# Mutating a minibinder against a putative acetyltransferase

Target, a putative acetyltransferase: MFHLRQANSADLLRNYEIWRTAVEATHHFLDAANRETIGKMVAEEYLPNAEFTVAVDDHDLPHAFLGTTEHHMDALFVHADSRGMGLGRLLLDSFRAGKDAVTVDVNEQNPDATGFYERLGFKVTSRSELDDQGRPYPILHLRWDRPKG

Starting minibinder: DRELFELVRRFFRFFFRFGGDPDDLFDFLFRFFFRLRRFFGRRQRRRFRRLRRRFRRSRNRRNISGMIEAIRELLKVIRE

Backbone model:
């Protein structure tokens, strides 16, 4: 029912909507003006500069996207209405194909995200306890290595 | 350039993971703005100073949207 393709400029508004619905549960504290301004930066600075793969339905409508830089996953977002359909795994499997290793960072306080990646073969390799501001903002650094043999 | 993209990527990864404390966002935006200074050449120095004044005014008024807008413009100038 879903298949993958490279994002194109026609997907921009839809991918923004995917991002918006996906972050609502975790970034609800940003007011509408701040979300709009961040959204402009996403559209202007992030989306054009990162490789994107989208998962689309039979009508060619994206329901999820994966943004990457080389072998690192910058962002994996699934439209809120399409959660639980295996779209995150579908995108991740495509990204890992042909690579010996990939990485992703997860907020330690988000165990659902950590659990998702661990079930898909990622392992925690290190932890950053403090951010640049000296605040307790722990980040888990996860790595997947292609199984040998 | 690669160094700039890495910095921008870290910026967005913060927003994608951000937990919603306004003081954390405020401090992050302040630090990010000044990390971008090294990407300015002498031809852009006057524009950087103008954007810095705008950013500081927004910061003094606790106007997060204004701070983000100043960062947006700064990134556009760097790419020119």
């Amino acid at each position: 029912m879903f298949h993958l393709r490279q994002a194109n400029s026609a997907d921009l508004l839809r991918n923004y909507e995917i991002w918006r619905t996906a972050v609502e549960a975790t970034h609800h504290f940003l007011d509408a003006a701040n979300r709009e301004t961040i959204g402009k930066m996403v559209a202007e600075e992030y989306l054009p500069n990162a490789e994107f793969t989208v998962a689309v339905d039979d009508h060619d409508l994206p329901h999820a996207f994966l943004g990457t830089t080389e072998h690192h996953m910058d962002a994996l977002f699934v439209h809120a209405d399409s959660r639980g359909m295996g779209l995150g795994r579908l995108l991740l499997d495509s990204f890992r194909a042909g690579k010996d290793a990939v990485t992703v960072d997860v907020n330690e306080q988000n165990p659902d995200a950590t659990g998702f990646y661990e079930r898909l073969g990622f392992k925690v390799t290190s932890r950053s306890e403090l951010d640049d501001q000296g605040r307790p903002y722990p980040i888990l650094h996860l790595r997947w290595d292609r199984p040998k043999g | 350039d690669r160094e700039l993209f890495e910095l921008v990527r870290r910026f967005f990864r913060f927003f994608f993971r951000f937990g919603g404390d306004p003081d954390d966002l405020f401090d992050f935006l302040f630090r990010f703005f000044f990390r971008l200074r090294r990407f300015f050449g002498r031809r852009q120095r006057r524009r950087f100073r103008r954007l810095r004044r705008r950013f500081r005014r927004s910061r003094n008024r606790r106007n997060i949207s204004g701070m983000i807008e100043a960062i947006r413009e700064l990134l556009k100038v760097i790419r020119e």

The binder's first helix lies across target residues that include Met41, Tyr46, Asp74 and Phe77. Its second helix meets the loop around target Arg135, and its fourth runs along the target helix from Asn34 to Glu45. All structures here are computed, and every statement about binding is a prediction from a modelled interface, with nothing measured.

## The fourth helix and its neighbours

Round 1 makes I68L, where binder Ile68 rests on target Thr37 and Ile38. Predicted affinity is higher, and this becomes the current lead. Leucine also reaches target Asn34, and binder Glu69 gains a hydrogen bond to Thr37, suggesting that the differently branched side chain seats the helix better.

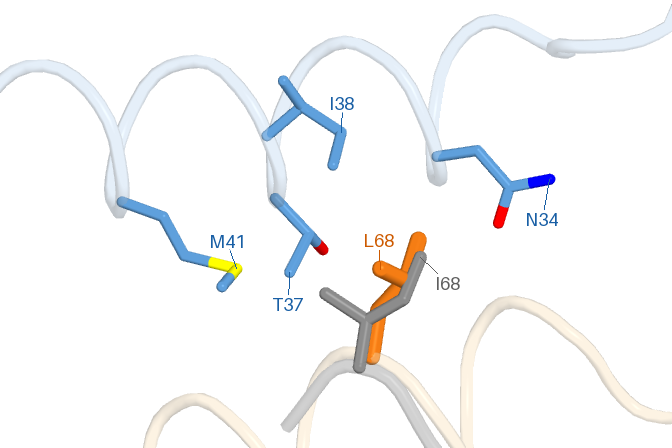
I68L beside target Asn34, Thr37, Ile38 and Met41, with the old side chain gray, the new orange and target residues blue. Throughout, dashed lines are the polar contacts of just the one model drawn; the discussion ignores those that don't recur across predictions.

Round 2 tries F15V+L25A+R72K. Binder Phe15 contacts target His27 and Ile38, Leu25 touches target Phe29, and Arg72 forms a salt bridge with target Glu44. The variant is far inferior by the score and cannot be placed reliably on the target. Shrinking two hydrophobic side chains may remove needed support.

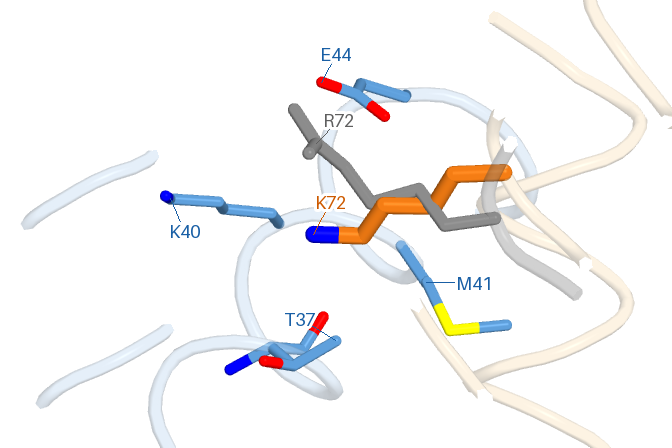
R72K, overlaid on the earlier pose, near target Lys40, Met41 and Glu44.

## The second helix and the far end of the fourth

Round 3 brings D24E+R31D. Binder Asp24 pairs with target Arg135 and leans on Tyr137, while Arg31 grazes target Gln133. The modelled interaction gets stronger, so both mutations stay. Glu24 gives up the salt bridge but hydrogen-bonds to target Asn107 and Tyr137, and Asp31 bonds to Gln133. Longer reach at 24 and less positive charge near Arg135 could each help.

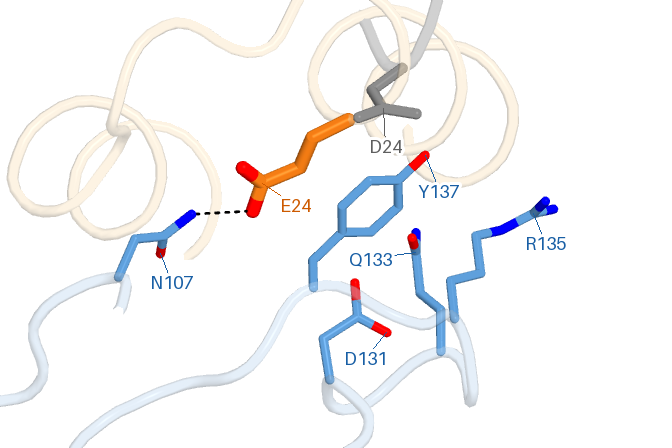
D24E among target Asn107, Arg135 and Tyr137.

Round 4 tests L75F, replacing a leucine that lies against target Glu45. The change is predicted to be neutral and is not kept. The ring adds contact with target Met41, perhaps offset by binder Arg17 losing contacts with target Asp105 and Asn107.

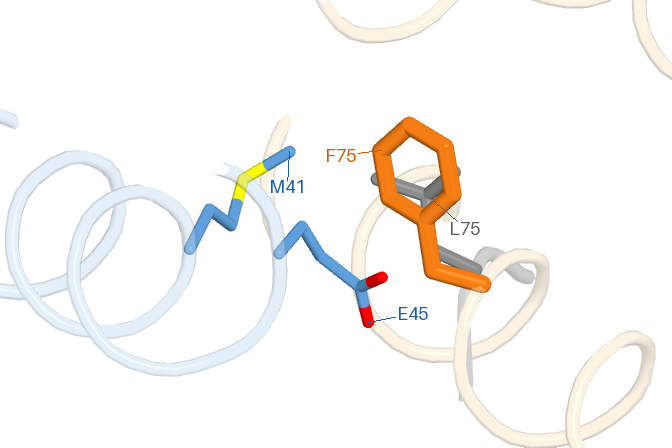
L75F next to target Met41 and Glu45.

## The first helix, its loop and flanking contacts

Round 5 combines R17Q+G19M+K76R. Binder Arg17 lies along target Asp105, Val106 and Ile139. Gly19 skims the target loop around Asn110, and Lys76 skims target Glu44 and Glu45. Predicted affinity is much lower. Gln17 bonds to the Asp105 backbone but loses arginine's packing, while Met19 presses on target His27, Asn107 and Asn110, where space may be tight.

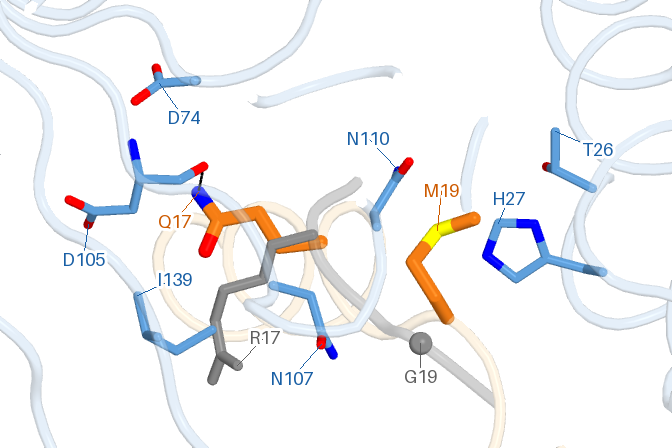
R17Q and G19M with target His27, Asp105, Asn107, Asn110 and Ile139.

Round 6 makes F15W+R17H, altering the binder's ring on target Ile38 and its arginine on target Ile139. This variant is predicted to bind worse. Trp15 adds target Leu30, but His17 trades arginine's contacts for a backbone hydrogen bond to target Asn110, possibly a poor exchange.

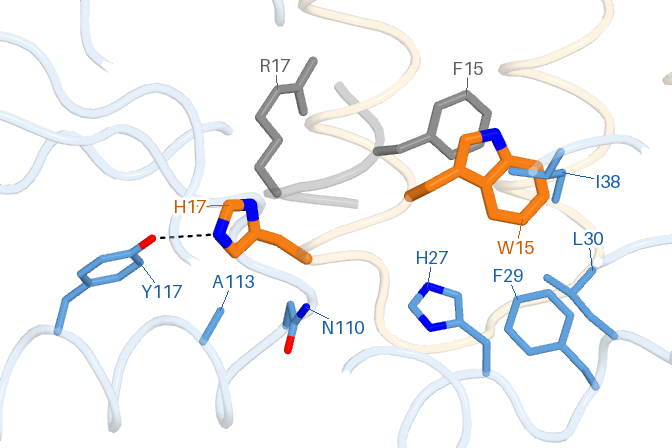
R17H and F15W near target His27, Leu30, Ile38 and Asn110.

Round 7 introduces G19D+I64L+L75K at the loop glycine and at residues touching target Asn34 and Glu45, respectively. The modelled interaction gets much weaker. Asp19 bonds to target Gln109, Leu64 stays on Asn34 and Lys75 pairs with Glu45, yet binder Arg9 loses its salt bridge to target Asp74. Replacing glycine may distort the loop.

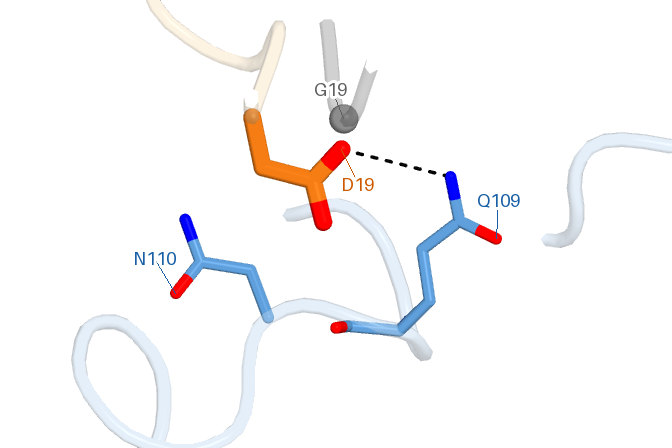
G19D beside target Gln109 and Asn110.

Round 8 tries R13Y+D23M+E24V. Binder Arg13 forms a salt bridge with target Asp74, Asp23 bonds to target Tyr137, and Glu24 to both Tyr137 and Asn107. The result is inferior by the score. Tyr13 hydrogen-bonds to target His72 and Asp105 but lacks the charge, Met23 has no lasting contact, and Val24 merely rests on Tyr137. The lost polar pairings probably matter.

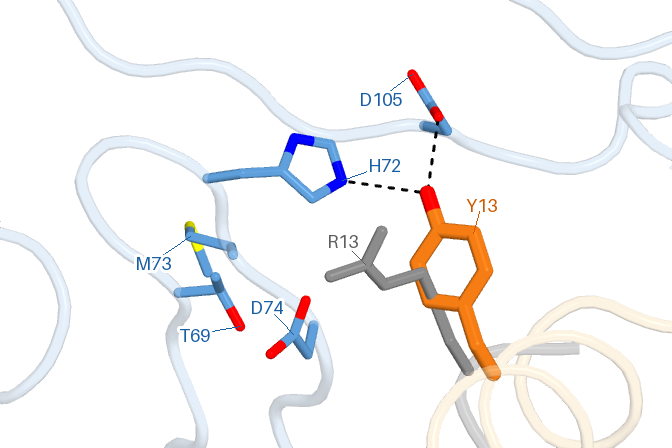
R13Y with target His72, Asp74 and Asp105.

Round 9 applies F5Y+E69D+K76S. Binder Phe5 sits on target Tyr46 and Asn49, Glu69 bonds to target Thr37, and Lys76 is peripheral. The combination is predicted to be strongly deleterious. Tyr5 adds target Ala50, Ser76 loses touch, and Asp69 seems too short to hold Thr37. These small shifts hardly explain so large a drop.

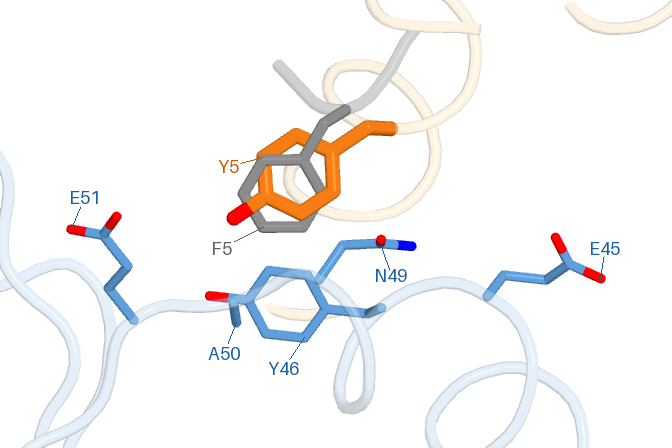
F5Y near target Tyr46, Asn49 and Ala50.

## Both ends of the fourth helix

Round 10 pairs S65N+L75F, where binder Ser65 bonds to target Asn34 and Leu75 touches target Glu45. Predicted affinity is higher, and the pair enters the current lead. Asn65 keeps a bond to Asn34, touches target Ala33 and bonds to Thr37, while Phe75 again reaches Met41. Since L75F alone was neutral, asparagine's longer polar reach is the likely source, alone or together with the ring.

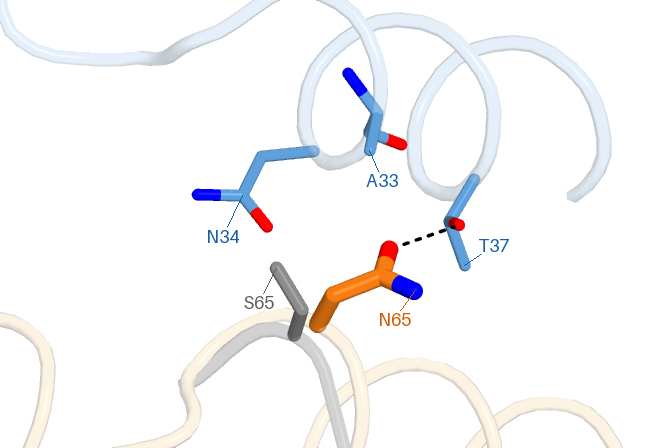
S65N against target Ala33, Asn34 and Thr37.

## Around the target's strands and loops

Round 11 makes F5Y+R17F. Binder Phe5 now lies on target Asn49 and Ala50, and Arg17 adds a hydrogen bond to Asn107 to its strand packing. The design is predicted to bind far worse. Phe17 preserves the packing, but Tyr5 makes only glancing contact, and binder Asp23 and Glu24 lose their hydrogen bonds to the target. A bulky ring may disturb this polar network.

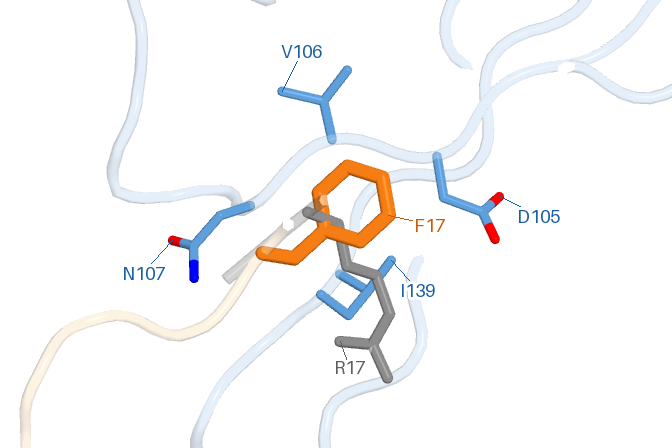
R17F along target Asp105, Val106, Asn107 and Ile139.

Round 12 tests R17S+D31E, changing that same arginine and an aspartate that now forms a salt bridge with target Arg135. The modelled interaction weakens. Ser17 scarcely reaches the strand, and Glu31 keeps target Gln133 but loses the bridge. Side-chain length appears to matter even when charge is conserved.

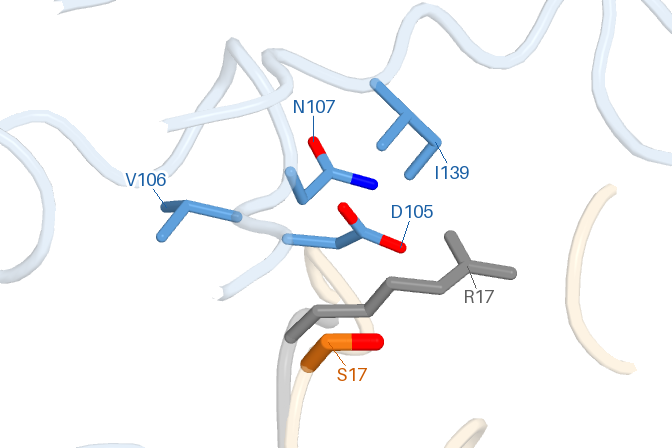
R17S facing target Asp105, Val106, Asn107 and Ile139.

Round 13 combines R13Q+F18H, at the binder's salt bridge to target Asp74 and its ring on target Phe29. Predicted affinity falls sharply. Gln13 bonds to the Asp74 backbone, and His18 leaves Phe29 for target Asn107. Losing a charge pair and a hydrophobic contact together is a plausible cause.

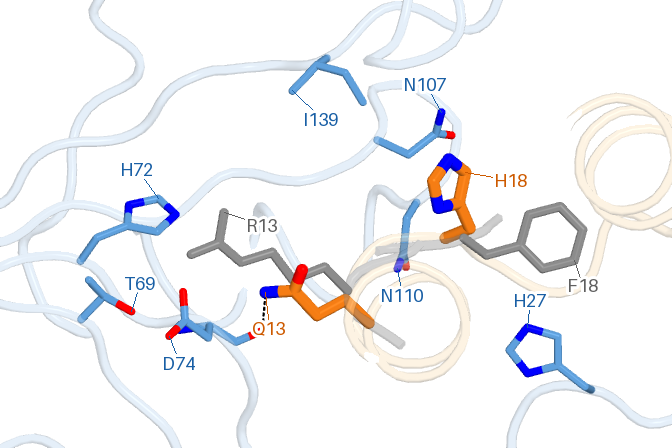
F18H and R13Q with target His27, Asp74 and Asn107.

Round 14 brings F18W+F30V+R35E. Binder Phe18 touches target Phe29, while Phe30 and Arg35 only brush target Arg135 and Gln133, respectively. The variant is superior by the score and becomes the current lead. Trp18 covers both Phe29 and target Leu30 and makes a backbone hydrogen bond to Asn110. Val30 and Glu35 make little or no contact, so the larger ring is an attractive explanation, though untested alone.

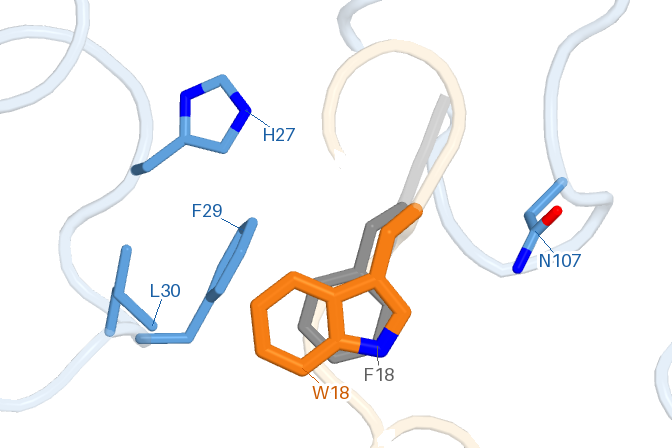
F18W beside target Phe29 and Leu30.

Round 15 tries W18S+G19R+R72S, replacing that tryptophan, the adjacent glycine, and the arginine spanning target Lys40, Met41 and Glu44. These mutations are predicted to be highly deleterious. Ser18 abandons the hydrophobic patch, Arg19 pushes against target Gln109 and Asn110, and Ser72 touches only target Thr37. Lost packing, a crowded loop and the missing salt bridge could all contribute.

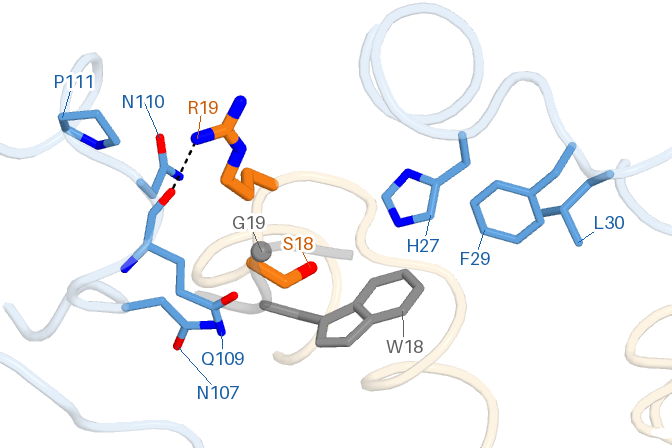
W18S and G19R near target Phe29, Leu30, Gln109 and Asn110.

Round 16 makes F5D+R17K, at the ring on target Asn49 and Ala50 and the arginine along the Asp105 strand. The variant is predicted to bind worse. Asp5 makes no stable contact, and Lys17 retains the packing and backbone pairing but drops arginine's other hydrogen bond to target Asn107. Either loss may be responsible.

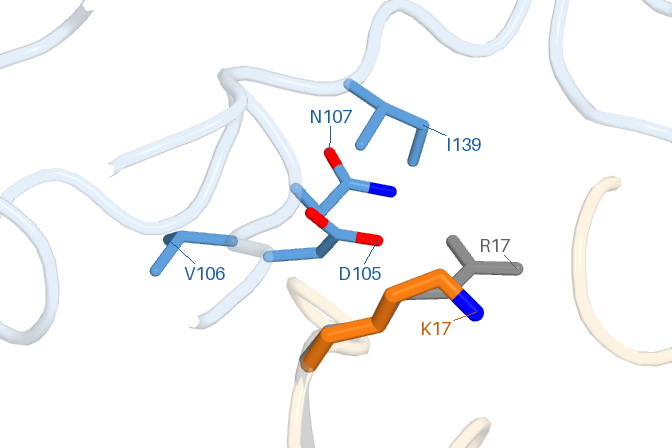
R17K with target Asp105, Val106, Asn107 and Ile139.

## What the target wants

The best design comes from round 14. It carries F18W+D24E+F30V+R31D+R35E+S65N+I68L+L75F, has a confidently modelled interface, and is predicted to bind far better than the start.

Final sequence: DRELFELVRRFFRFFFRWGGDPDELFDFLVDFFFELRRFFGRRQRRRFRRLRRRFRRSRNRRNINGMLEAIRELFKVIRE

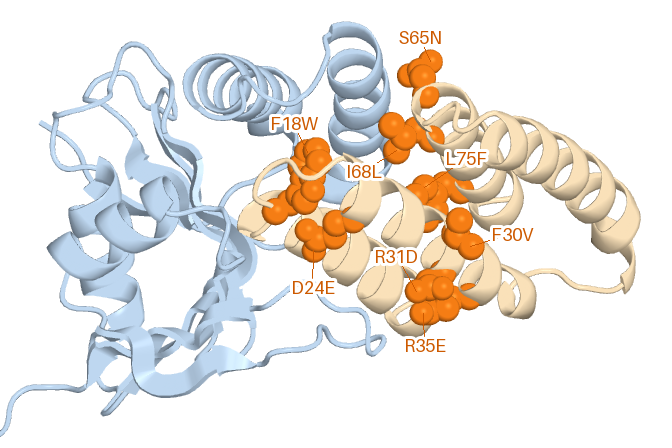
The final complex, with the target pale blue, the binder pale orange and mutated side chains as orange spheres.

The predictions favor a hydrophobic centre. Binder Phe11, Phe12, Phe15 and Phe16 cover target Ile38, Met41, Tyr46 and Phe77, flanked by Phe5. Leucine suits position 68, the only gain from a single mutation, and a large aromatic at 18 fits target Phe29 and Leu30.

Around that centre, they favor polar side chains of suitable reach: arginine at binder positions 13, 17 and 72 for target Asp74, the Asp105 strand and Glu44; Glu24 for target Asn107; Asp31 for target Arg135; and Asn65 and Glu69 for target Thr37.

They disfavor replacing binder Gly19 or Phe5, substituting those arginines even with lysine, and shrinking the aromatics at 15 and 18. These warnings all come from combined mutations, so the cost at any one position remains an inference.